# Editing a minibinder against Helicobacter pylori thioredoxin

The target was thioredoxin from Helicobacter pylori.

Target sequence: MSHYIELTEENFESTIKKGVALVDFWAPWCGPCKMLSPVIDELASEYEGKAKICKVNTDEQEELSAKFGIRSIPTLLFTKDGEVVHQLVGVQTKVALKEQLNKLLG

Starting minibinder sequence: MEEVVEKLYEYYNELKDKGSDIEEMVYLLRDKVKELMGTDNVDYEFDEKRLAGPDLYVISYDLKDGISFFFQIDKEDYEVAVQEGVYNQ

All structures and outcomes described here were predicted by computer, not measured.

## Step 1: Lysine in place of Arg50

Lysine in place of Arg50, on the binder's first strand, was expected to reduce affinity. The arginine had formed a salt bridge with the target's Glu62, whereas the lysine hardly reached that residue. Both side chains are positive, so the difference probably lay in arginine's greater length and broad guanidinium group. The starting sequence remained the working design.

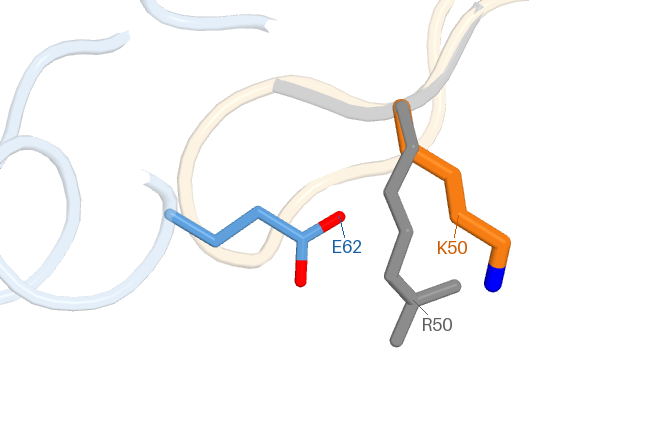
Lysine in place of Arg50 near the target's Glu62, with the old side chain in gray, the new one in orange and the target residue in blue. Each close-up shows one of several predicted models, with close polar atoms joined by dashes; the discussion ignores those that don't recur across predictions.

## Step 2: Phenylalanine in place of Ala52, aspartate in place of Leu56, isoleucine in place of Val58

This step combined phenylalanine in place of Ala52, in a binder loop, with aspartate in place of Leu56 and isoleucine in place of Val58, both on the second strand. The variant ranked far worse and was dropped. Ala52 had rested against the target's Ser65 and Ile70, Val58 had leaned on its Trp29, and Leu56 had grazed its Trp29 and Arg71. The edited binder could not be placed reliably on the target. Crowding at position 52 was one plausible cause, but the three effects could not be separated.

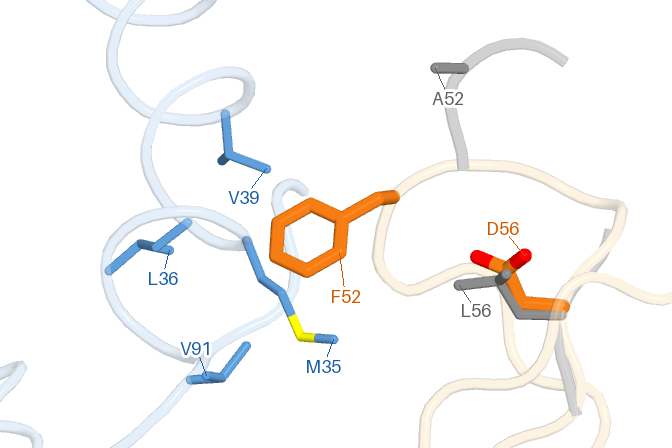
Phenylalanine in place of Ala52 and aspartate in place of Leu56, with the old binder overlaid on the new pose and the target's Met35, Leu36, Val39 and Val91 drawn.

## Step 3: Alanine in place of Ser68

With alanine in place of Ser68, on the third strand, the modelled interface probably deteriorated. Neither residue touched the target consistently, but contacts shifted elsewhere. The binder's Phe70 left the target's Trp29 and Cys30 for Gly31, its Ala52 traded the target's Ile70 for Glu62, and its Pro54 met the target's Arg71. Any cost of removing the hydroxyl therefore seemed indirect, and serine stayed.

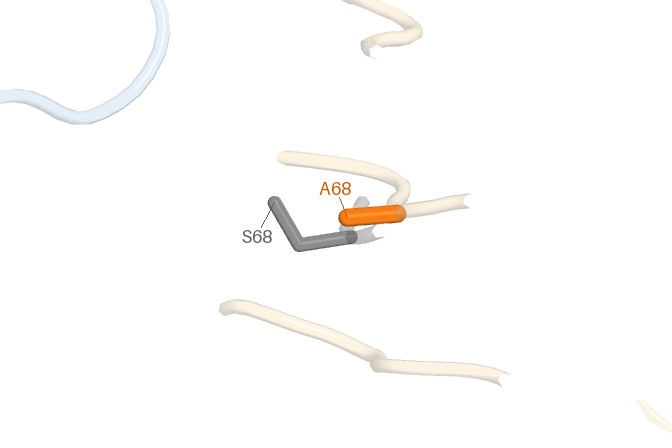
Alanine in place of Ser68, with no target residue near enough to be drawn.

## Step 4: Tryptophan in place of Glu84

Tryptophan in place of Glu84, on the fourth strand, came out ahead in the prediction. The glutamate had only brushed the target's Pro32 and Met35, and the tryptophan made no lasting contact. However, the binder's Phe70 moved from the target's Trp29 and Cys30 to Gly31 and Met35, and its Tyr87 also settled against Met35, while its Ala52 lost the target's Ile70. Better burial of the nonpolar methionine may have supplied the benefit. Trp84 entered the working design.

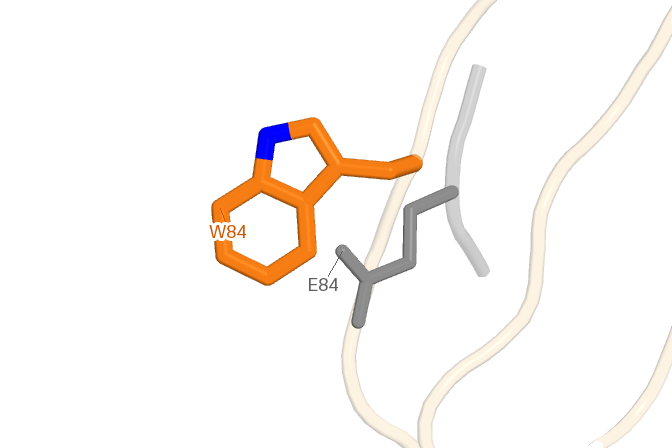
Tryptophan in place of Glu84, with no target residue within drawing distance.

## Step 5: Glutamate in place of Tyr87

Glutamate in place of Tyr87, in the binder's C-terminal loop, ranked slightly better and was kept. The tyrosine had lain against the target's Met35, which the glutamate only skimmed. The contacts did not explain the gain, though the result suggested that an aromatic ring was dispensable here.

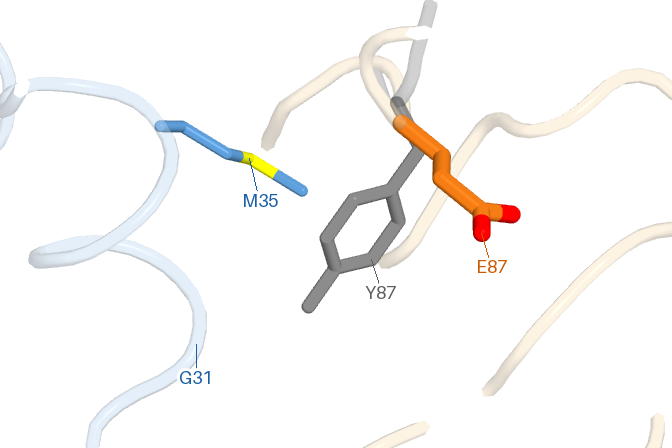
Glutamate in place of Tyr87, shown with the target's Gly31 and Met35.

## Step 6: Glutamate in place of Asp74

On the third strand, glutamate in place of Asp74 was expected to hurt. Both acids formed a salt bridge with the target's Arg71, and the binder's Ala52 even gained a contact with the target's Ala66. No lost contact accounted for the result, although the longer, more flexible glutamate may have held the same bridge less comfortably. Asp74 was retained.

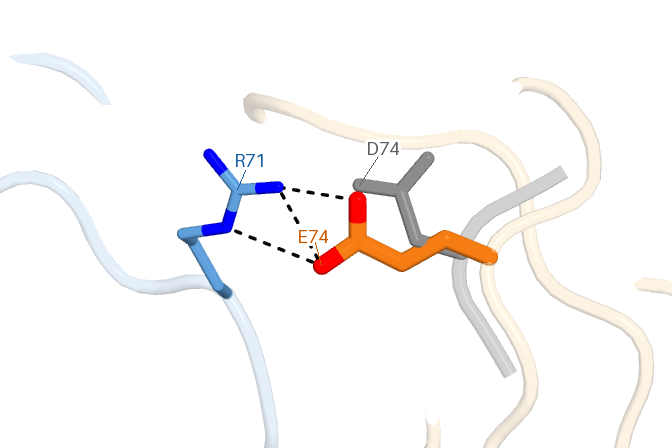
Glutamate in place of Asp74, beside the target's Arg71.

## Step 7: Tryptophan in place of Phe70

Tryptophan in place of Phe70, also on the third strand, left the ranking about the same. Either ring covered the target's Gly31, Pro32 and Met35, so the larger indole reached no new partner. Meanwhile, the binder's Ala52 lost contact with the target's Ser65. The working design kept phenylalanine.

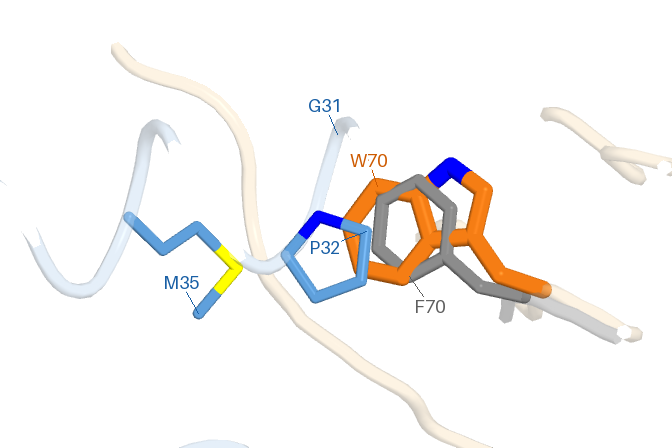
Tryptophan in place of Phe70, with the target's Gly31, Pro32 and Met35.

## Step 8: Lysine in place of Ala52

The modelled interface deteriorated sharply with lysine in place of Ala52. The small loop alanine had sat against the target's Ser65. The lysine instead lay along the target's Glu62 and formed salt bridges with both Glu62 and Glu63, while the binder's Arg50 lost its own bridge to Glu62. Farther away, the binder's Glu87 gained contact with the target's Met35.

The lysine seemed to give up a snug fit while competing with an existing charge pair. A preference for a small residue here would also fit step 2. Alanine stayed.

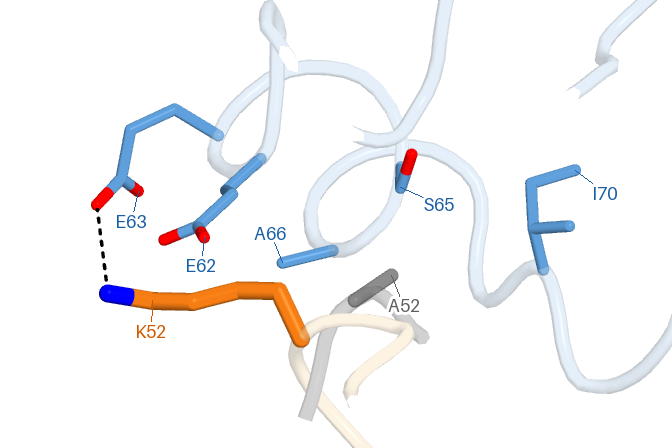
Lysine in place of Ala52, among the target's Glu62, Glu63, Ser65, Ala66 and Ile70.

## Step 9: Histidine in place of Gln83

Histidine in place of Gln83, on the fourth strand, came out behind in the prediction. Glutamine had touched the target's Pro32 and hydrogen bonded to the backbone of its Ile73 and Val91. Histidine kept only the proline contact. The binder also lost the bridge from Arg50 to the target's Glu62 and the contact from Leu51 to the target's Ile70. The rigid ring apparently offered nothing in exchange for the hydrogen bonds, and the edit was discarded.

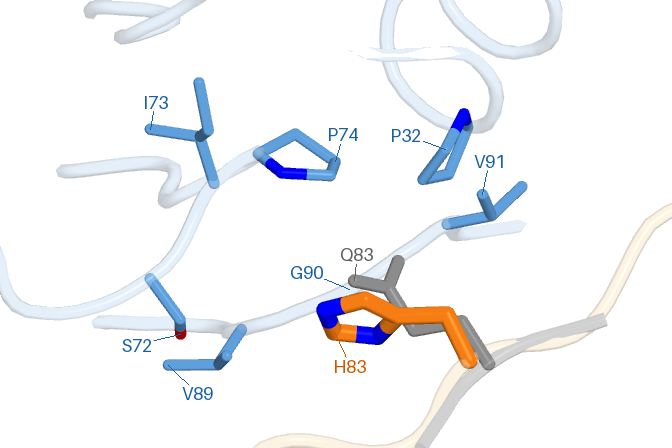
Histidine in place of Gln83, with target residues including Pro32, Ile73, Gly90 and Val91.

## Step 10: Methionine in place of Asn88

Methionine in place of Asn88, in the C-terminal loop, ranked worse. The asparagine had lightly touched the target's Met35 and Pro38, but the methionine found no steady partner. The binder's Ala52 and Gln72 also stopped packing against the target's Ser65 and Ile73, respectively. The edit may have added a nonpolar side chain with nowhere to bury it, and it was not kept.

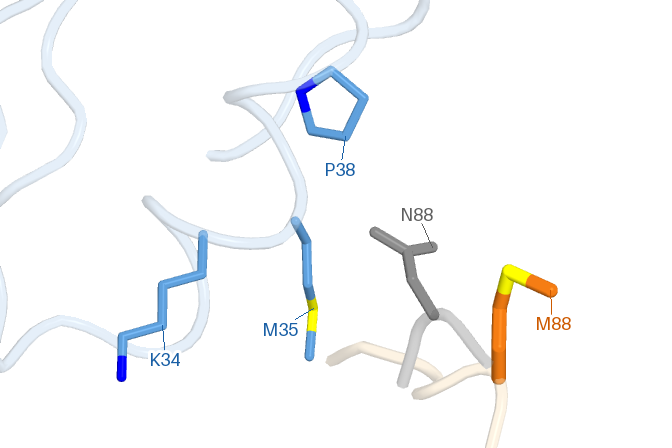
Methionine in place of Asn88, shown with the target's Lys34, Met35 and Pro38.

## Step 11: Asparagine in place of Val86

Asparagine in place of Val86, on the fourth strand, was expected to help slightly. Both residues made only glancing contact with the target's Met35, leaving the small gain unexplained. This peripheral position appeared to tolerate a polar side chain, and Asn86 joined the working design.

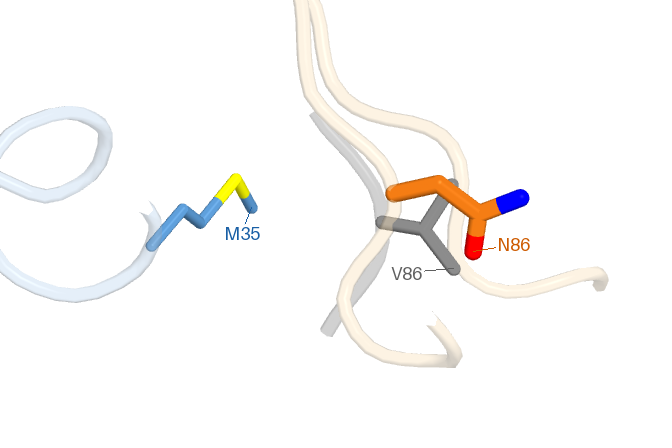
Asparagine in place of Val86, near the target's Met35.

## Step 12: Tryptophan in place of Phe70, with Asn86 present

Tried on the updated working design, tryptophan in place of Phe70 ranked worse. As in step 7, both rings lay on the target's Gly31, Pro32 and Met35, and the binder's Ala52 came away from the target's Ser65. The contacts did not reveal why the outcome differed, but the extra bulk brought no predicted advantage in either setting. Phe70 remained.

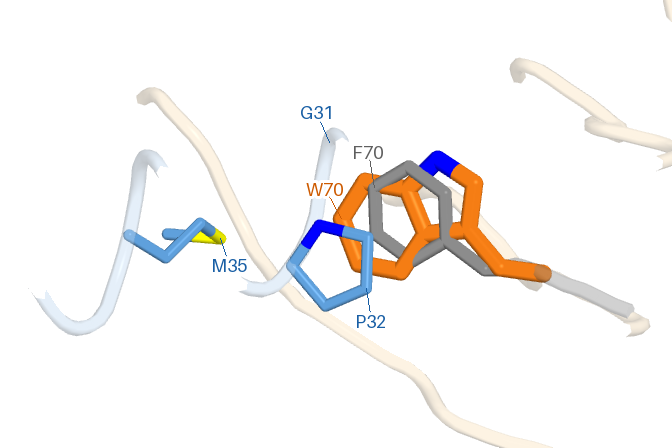
Tryptophan in place of Phe70, beside the target's Gly31, Pro32 and Met35.

## Step 13: Glutamine in place of Asp47, arginine in place of Pro54, methionine in place of Gln83

Glutamine in place of Asp47, arginine in place of Pro54 and methionine in place of Gln83 were together expected to enhance affinity. On the first strand, Gln47 just reached the target's Trp29, whereas aspartate had made no steady contact. On the second, Arg54 replaced proline's packing against the target's Arg71 with a nearby like charge, ordinarily a liability. On the fourth, Met83 gave up glutamine's backbone hydrogen bonds but fitted against the target's Pro32, Ile73 and Gly90. In addition, the binder's Ala52 regained the target's Ile70, and its Gly53 made a backbone hydrogen bond to the target's Glu62.

Unlike histidine in step 9, flexible methionine may have repaid the lost hydrogen bonds with nonpolar packing. No edit was tested alone, however, so none could take the credit. All three were carried forward.

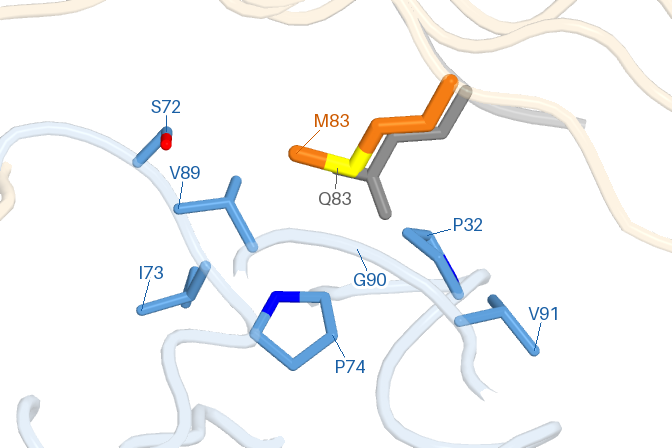
Methionine in place of Gln83, with target residues including Pro32, Ile73, Gly90 and Val91.

## Step 14: Serine in place of Ala81

The prediction was essentially unchanged by serine in place of Ala81, on the fourth strand. Alanine had scarcely touched the target's Ser72, while the new hydroxyl hydrogen bonded to it. That bond may merely have replaced similar bonds to water. The working design kept alanine.

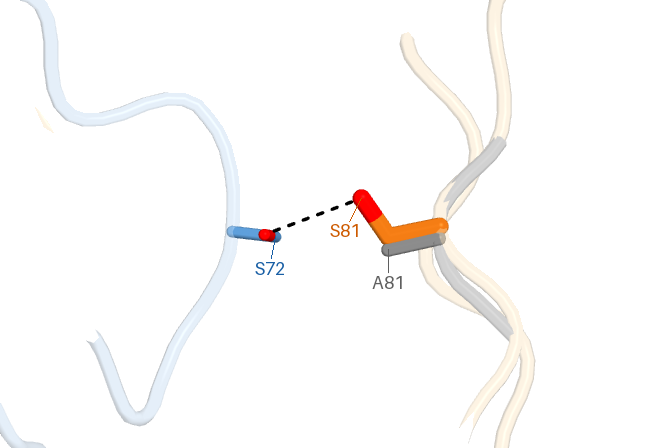
Serine in place of Ala81, next to the target's Ser72.

## Step 15: Histidine in place of Lys49

Histidine in place of Lys49, on the first strand, came out about level in the prediction. Both residues rested on the target's Trp29, suggesting that an imidazole ring and lysine's hydrocarbon stem covered the indole similarly well. Lysine was retained.

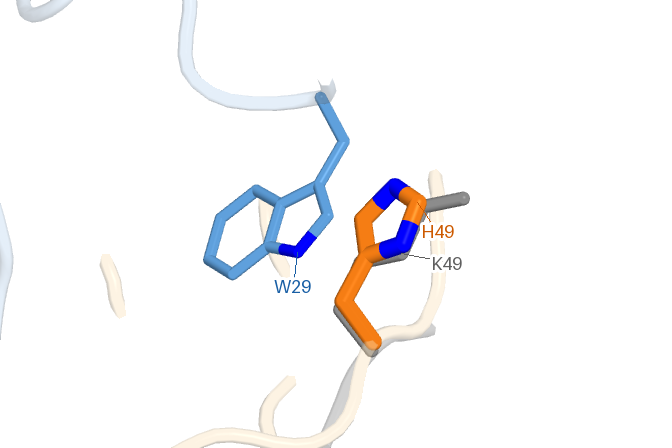
Histidine in place of Lys49, beside the target's Trp29.

## The resulting design and what the target wants

The best design was the one from step 13, carrying Gln47, Arg54, Met83, Trp84, Asn86 and Glu87. It ranked far better than the start, and its interface was predicted with confidence.

Final sequence: MEEVVEKLYEYYNELKDKGSDIEEMVYLLRDKVKELMGTDNVDYEFQEKRLAGRDLYVISYDLKDGISFFFQIDKEDYEVAVMWGNENQ

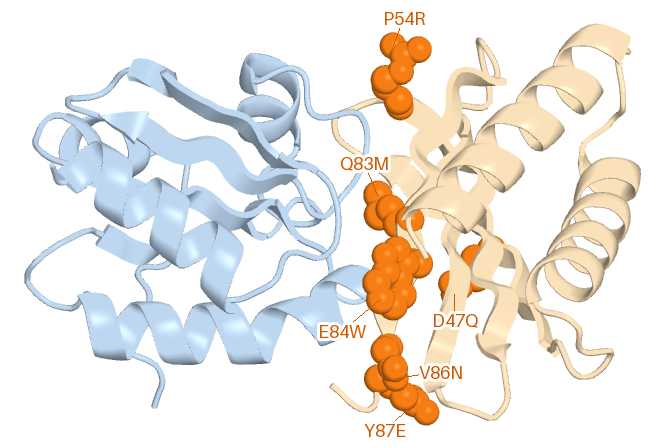
The whole final complex, with the target in pale blue, the binder in pale orange and the side chains that differ from the start as orange spheres.

The predictions favored a binder that covered two neighboring target surfaces, largely through nonpolar contact. On one, the binder's Lys49 and Val58 lay on the target's Trp29, and its Phe70 covered the target's Gly31, Pro32 and Met35. On the other, the binder's Leu51 met the target's Thr58 and Ile70 through Ile73, while its Gln72 hydrogen bonded to the Ile73 backbone. The binder's Met83, favored as part of a combined edit, spanned both surfaces. Salt bridges completed the interface, from the binder's Arg50 to the target's Glu62 and from its Asp74 and Asp77 to the target's Arg71. Binder positions 51, 72 and 77 were never varied, so their roles rested on modelled contacts alone.

Among the binder side chains compared, the predictions favored arginine at 50, a small alanine at 52, phenylalanine at 70, the shorter acid at 74 and probably serine at 68, with either lysine or histidine at 49. Toward the edge, they favored tryptophan at 84 and, slightly, polar residues at 86 and 87. They argued against histidine at 83, methionine at 88 and, most strongly, a long side chain at 52, even one that made new salt bridges.